# Mutations at the interface of a minibinder designed against PqqD

The starting design was a 78-residue minibinder modelled against coenzyme PQQ synthesis protein D (PqqD) from Chitinophaga. One of its strands paired with the edge of a target sheet, while its helices covered the sheet's face.

Target sequence: MSESVQTSLCKETIVRRNERNFLVSRIGEEVVLMDIHNGQYIGLNAVGSAIWEKLEQPVAIHDVVNALMQEYAISMQLCEQETLLFLQKMMQHRMLIVD

Starting design: GSEKEVSKEEMIEEAKSMSKEELKEFLKFGRDEGKKMIEKIETEEELKKELATKDDNGMYVLTVKGLRMIFNKWRALQ

Computed backbone of the complex, before any changes:
Amino acid sequence: MSESVQTSLCKETIVRRNERNFLVSRIGEEVVLMDIHNGQYIGLNAVGSAIWEKLEQPVAIHDVVNALMQEYAISMQLCEQETLLFLQKMMQHRMLIVD
Amino acid sequence: GSEKEVSKEEMIEEAKSMSKEELKEFLKFGRDEGKKMIEKIETEEELKKELATKDDNGMYVLTVKGLRMIFNKWRALQ
Repeated sequence: MSESVQTSLCKETIVRRNERNFLVSRIGEEVVLMDIHNGQYIGLNAVGSAIWEKLEQPVAIHDVVNALMQEYAISMQLCEQETLLFLQKMMQHRMLIVD
Repeated sequence: GSEKEVSKEEMIEEAKSMSKEELKEFLKFGRDEGKKMIEKIETEEELKKELATKDDNGMYVLTVKGLRMIFNKWRALQ
């Protein structure tokens, strides 16, 4: 088990959020989750929550990056780097489905 | 300590049984208390690992122990 699903994400990768095994709520602009399998609580700040909201349906990572750039004044390279890091964290916590 | 605390399994079962409105209020309380907990532990590395972690890219995690402490406080205020 374990290693092939943890392969690298790239801008063409299609992803979707995984809500299975979580109790989820949005409090203002922040998404918060309770993992009902392991009992942890996960909180997302406004930027992480914006990414979470864009993952309701399967979407290519580059489309998420493009949408974020319309909301924030940052370079494409930085936005892509930060989005990929956040998505890796989501994958580590089983919050991401990779098609 | 000597105080009995809710078990992980009891906490999970209670959270799963909450109404939509109760769950939102509990998770909001968890956010507010969790942020306080994180601010407090930034100067104590061992306590930080035990209760909560924060990273540089917009996610924080409360451990089972951290969440159980918050849940016990929530129950006491109801």

Binder G58, Y60 and L62, on the second strand, made backbone hydrogen bonds to target N45, G43 and Y41, respectively. Binder M59 lay in a largely hydrophobic patch that included target I42, L44 and F86. From the helices, binder M11, A15 and L67 gathered around target M34, and binder L27 and L67 met target Y41. Binder R31 and K35 formed salt bridges with target E30.

All structures and effects on binding were computed from a model's assessment of the interface, and none was measured. Each design was compared with the reference, the best design so far, which was initially the starting one.

## Y60L

On its own, Y60L was predicted to impair binding. The leucine kept the backbone hydrogen bond to target G43 but no longer reached target Y41, and binder G58 lost its bond to target N45. Looser packing and shorter strand pairing may have caused the decline.

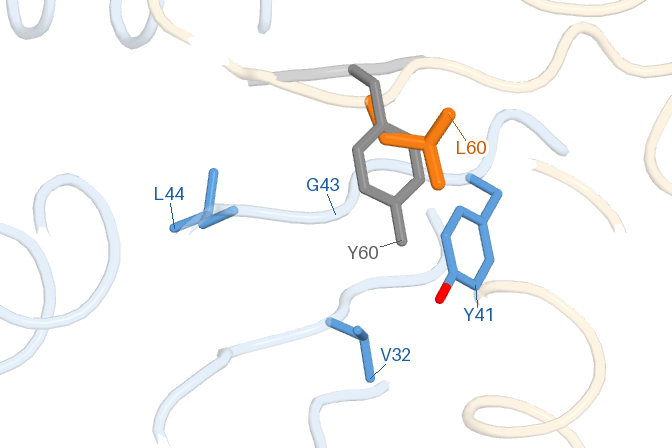
Binder mutation Y60L beside target V32, Y41, G43 and L44, with the old side chain gray, the new one orange and target residues blue. The close-ups each come from a single predicted structure, whose polar contacts are dashed; the text goes by what most predictions agree on, which may be fewer bonds.

## L23Y/N57W/Y60H/L62F

L23Y/N57W/Y60H/L62F was predicted to diminish binding sharply. It put larger aromatic side chains in the binder's second helix, a loop and the pairing strand, and a more polar ring at position 60. The binder could no longer be placed reliably, so the contacts offered no explanation.

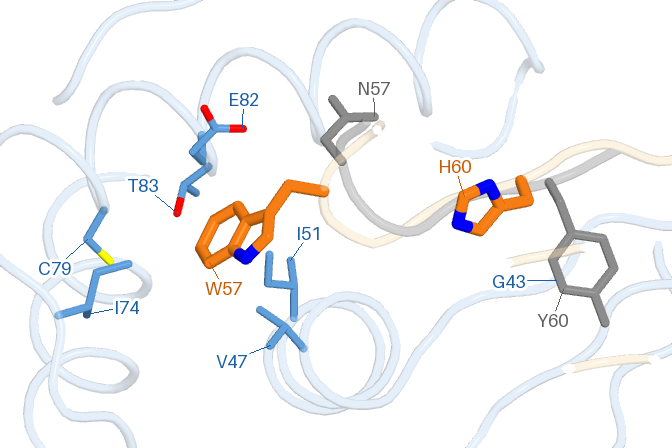
Binder N57W and Y60H with target residues including G43, V47, C79 and E82.

## A15L/L23M/K35R/L62D

A15L/L23M/K35R/L62D was predicted to be strongly deleterious. No dependable bound arrangement emerged. Binder L62 had rested against target Y41, where a charged aspartate would plausibly be costly to bury, although the helix mutations could also have contributed.

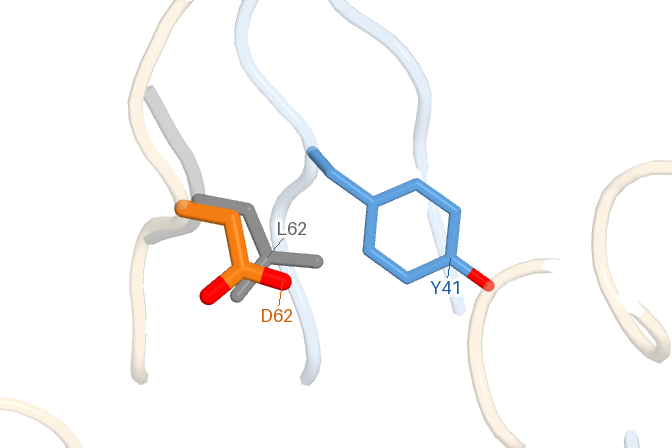
Binder L62D next to target Y41.

## E3K

The charge reversal E3K was predicted to be neutral. Neither side chain at this binder loop position engaged the target consistently. Binder M11 gained a contact with target G39 to no evident benefit, and the starting design remained the reference.

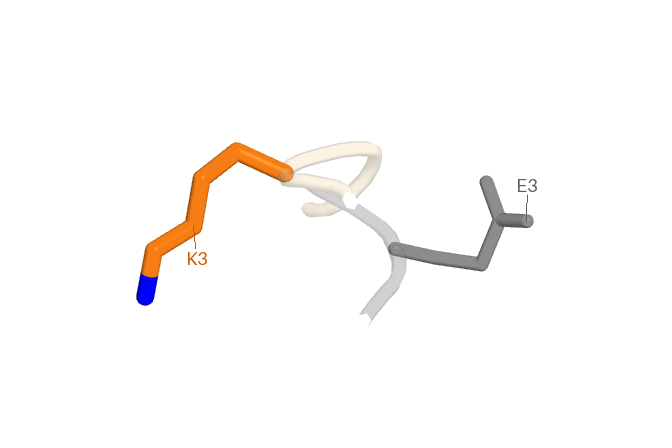
Binder E3K, with the old binder laid onto the new pose and no target residue close enough to draw.

## G30A/T43N/Y60L/R68K

G30A/T43N/Y60L/R68K was predicted to improve binding, and all four mutations entered the reference. Binder G30, in the second helix, had only grazed target Y41, whereas the alanine's methyl group rested against it. Binder L60 also reached that tyrosine this time, while positions 43 and 68 made no lasting target contact.

Closer packing around target Y41 was a plausible cause, but no mutation could be credited individually. Y60L had been unfavorable alone, so its companions apparently altered or outweighed its effect.

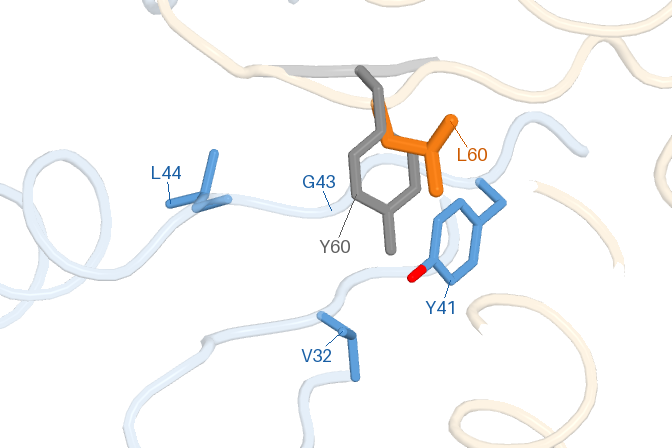
Binder Y60L in the combined design, with target V32, Y41, G43 and L44.

## M11N/K24N/L62Y/V64L

Against the new reference, M11N/K24N/L62Y/V64L was predicted to impair binding severely. Binder N11 gave up the methionine's contacts with target M34 and G39, and binder A15 and L67 also parted from target M34. Binder N24 hydrogen-bonded to target S25 and binder Y62 preserved the strand pairing, but these probably could not offset the lost hydrophobic packing.

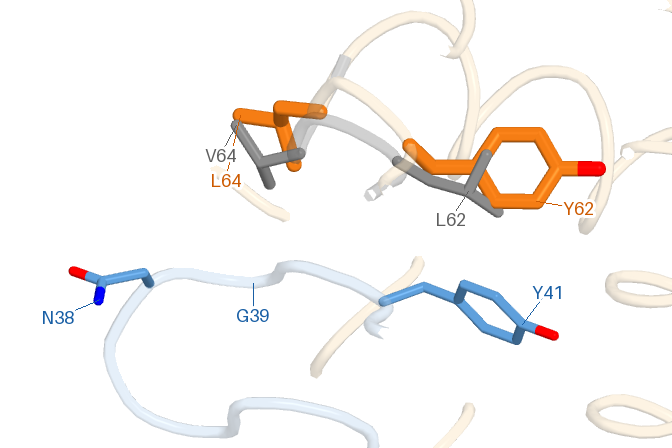
Binder L62Y and V64L near target N38, G39 and Y41.

## L67S

L67S alone was predicted to diminish binding greatly. From the binder's fourth helix, the leucine had spanned target M34 and Y41. Serine instead hydrogen-bonded to the backbone of target G39 and Y41, which suggested that nonpolar bulk was worth more here than added polar bonds.

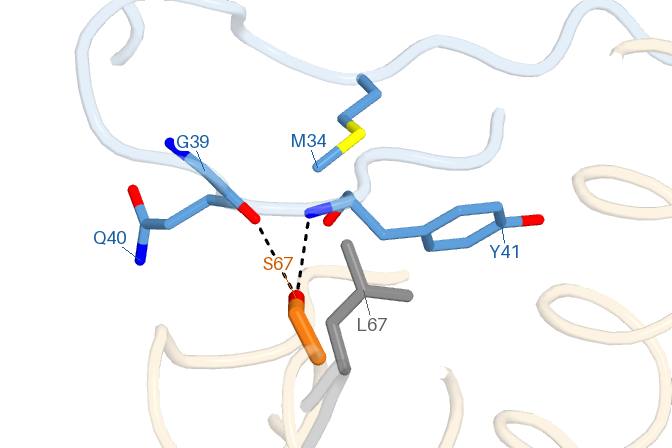
Binder L67S among target M34, G39, Q40 and Y41.

## I12V/L27F/V61M/L67V

The design carrying I12V/L27F/V61M/L67V was predicted to be highly deleterious. Binder F27 spread across more of the target sheet, including M34, and binder M61 added contacts with target Q40 and I42. However, the shorter valines at binder positions 12 and 67 both lost target M34, as did binder M11. Broader contact elsewhere apparently did not replace that cluster.

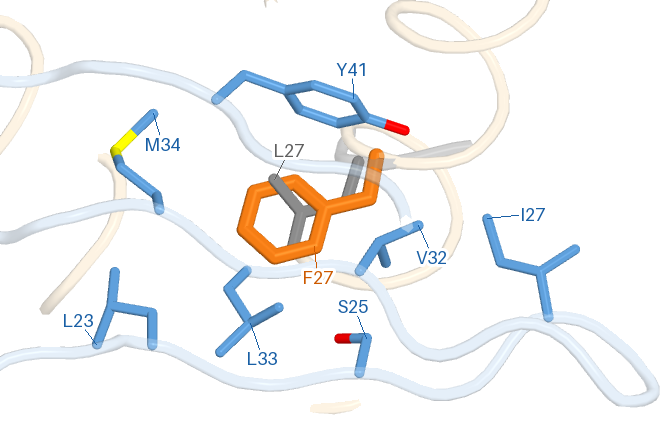
Binder L27F with target residues including L23, S25, V32, M34 and Y41.

## E44N

E44N was predicted to boost binding substantially and was carried into the reference. It removed a negative charge from a binder loop, but neither glutamate nor asparagine made a persistent contact with the target. The contacts did not explain the gain.

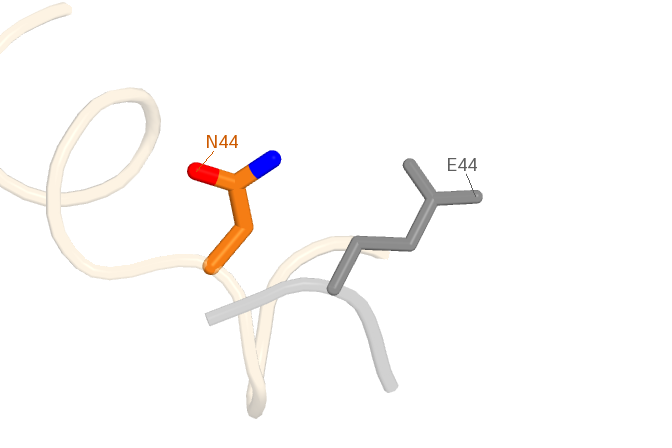
Binder E44N, with no target residue near enough to be shown.

## K8R/K16M/A30I/L62M

Together, K8R/K16M/A30I/L62M were predicted to diminish binding. Binder R8 still met target N38, binder M16 kept target I36, and binder I30 and M62 both touched target Y41. Binder I12 and A15 lost target M34, perhaps because the substitutions shifted the first helix.

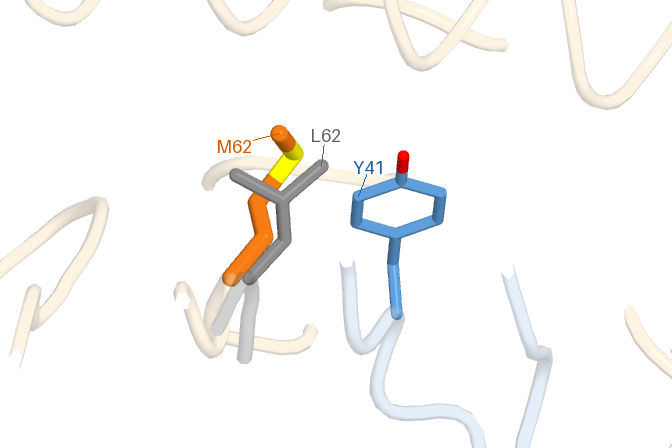
Binder L62M alongside target Y41.

## I12A/K16L/R31T/L60S

I12A/K16L/R31T/L60S was predicted to impair binding greatly. The binder's placement became uncertain, leaving only the old contacts as a guide. The mutations shortened side chains that had covered target M34 and Y41 and removed the arginine paired with target E30, any of which could have mattered.

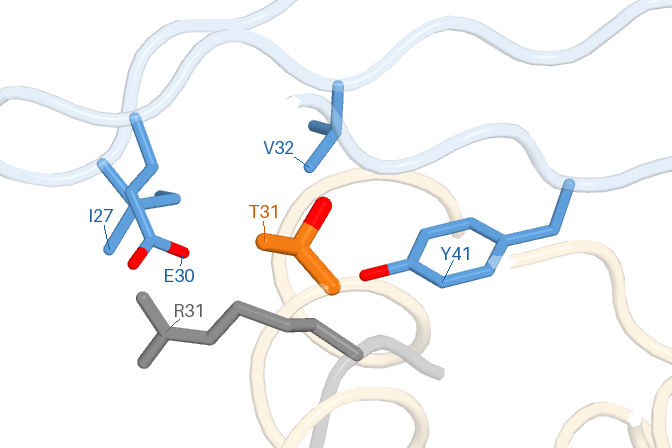
Binder R31T with target I27, E30, V32 and Y41.

## L27I/D55W/L60Y/L62V

The combination L27I/D55W/L60Y/L62V was predicted to be markedly deleterious. Binder W55 reached target L44 and N45, and the restored binder Y60 hydrogen-bonded to target Y41. Against these gains, binder I27 lost the leucine's contact with that tyrosine, and binder M11 and I12 left target M34. A β-branched residue may have fitted the second helix poorly, but its effect was not isolated.

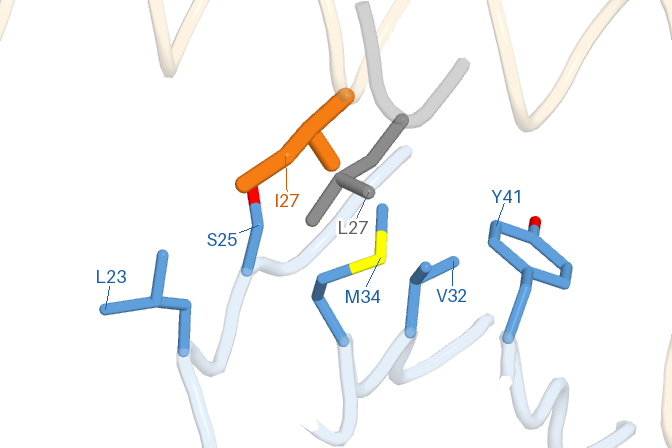
Binder L27I facing target L23, S25, V32, M34 and Y41.

## R31V

By itself, R31V was predicted to diminish binding steeply. The arginine, in the binder's second helix, had lain against target I27 and formed a salt bridge with target E30. Valine did neither and touched target Y41 instead. The position seemed to need length and positive charge, even with binder K35 still present.

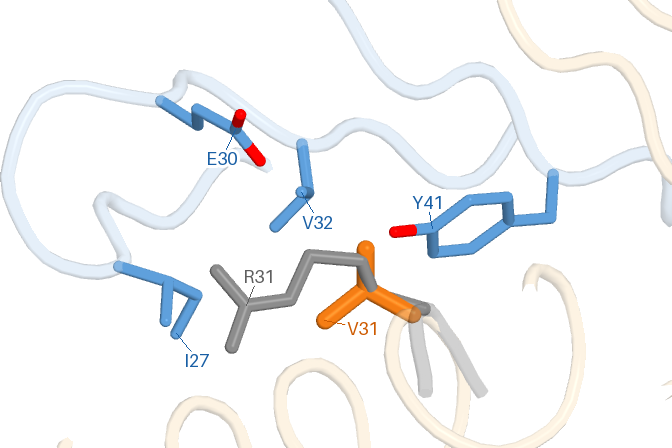
Binder R31V near target I27, E30, V32 and Y41.

## L62V

L62V was predicted to leave binding essentially unchanged and was not retained. Valine, which suits strands, kept both the backbone hydrogen bond and the packing with target Y41. Binder I12 lost target M34 and binder K16 lost target L23, so those losses alone were unlikely to explain the declines in other designs.

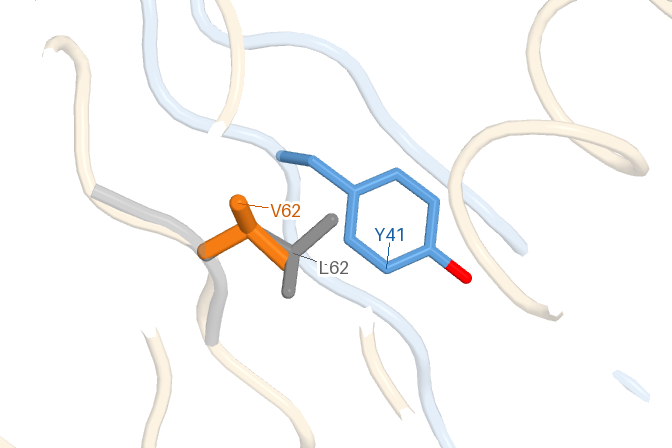
Binder L62V beside target Y41.

## L23S/K24Y/V61F/L62F

L23S/K24Y/V61F/L62F was predicted to impair binding heavily. On the binder strand, F61 added contacts with target Q40 and I42, and F62 stayed paired with target Y41. In the second helix, binder S23 only brushed target L23, binder Y24 lost target S25, and binder L27 moved off target Y41. That rearrangement may have outweighed the added aromatic contact.

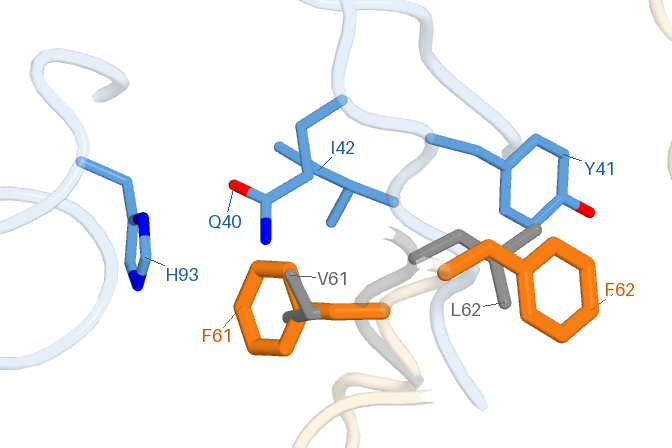
Binder V61F and L62F with target Q40, Y41, I42 and H93.

## L27F/M59Q/L62K/L67K

L27F/M59Q/L62K/L67K was predicted to be severely deleterious. The modelled complex was too uncertain to interpret. Lysines replaced binder leucines that had met target Y41, and glutamine replaced the methionine beside target I42, L44 and F86, so lost hydrophobic character was a likely contributor.

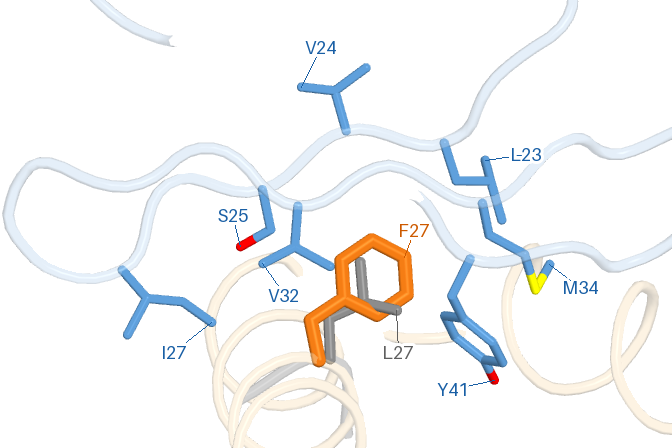
Binder L27F with target residues including L23, I27, V32, M34 and Y41.

## The final design and what the target favored

The best design combined G30A/T43N/Y60L/R68K with E44N and was predicted to bind far better than the starting design.

Final sequence: GSEKEVSKEEMIEEAKSMSKEELKEFLKFARDEGKKMIEKIENNEELKKELATKDDNGMLVLTVKGLKMIFNKWRALQ

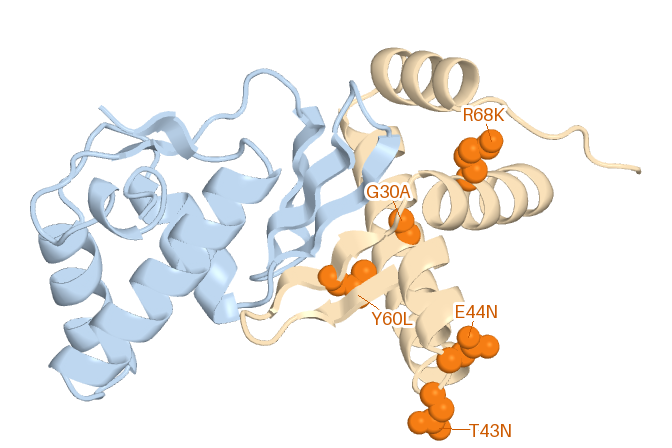
The whole final complex, with the target pale blue, the binder pale orange and side chains that differ from the start as orange spheres.

The predictions favored a binder that paired its backbone with the target strand through positions 58, 60 and 62 and enclosed target M34 and Y41 in nonpolar side chains. Leucine at binder position 67 had the clearest support, while the case for M11, A15, L27, a small A30 and M59 rested on contacts and combined mutations. Binder position 62 accepted leucine or valine, and leucine at 60 appeared in an improvement only alongside other changes. Position 31 favored a long, positive side chain able to reach target I27 and E30. Away from the interface, asparagine was preferred to glutamate at binder position 44, for reasons that remained unclear.

The predictions argued against making the binder's hydrophobic contact residues polar or charged, and against shortening R31 or L67. Designs that added bulky side chains or new hydrogen bonds fared poorly when they also gave up the existing packing around target M34 and Y41.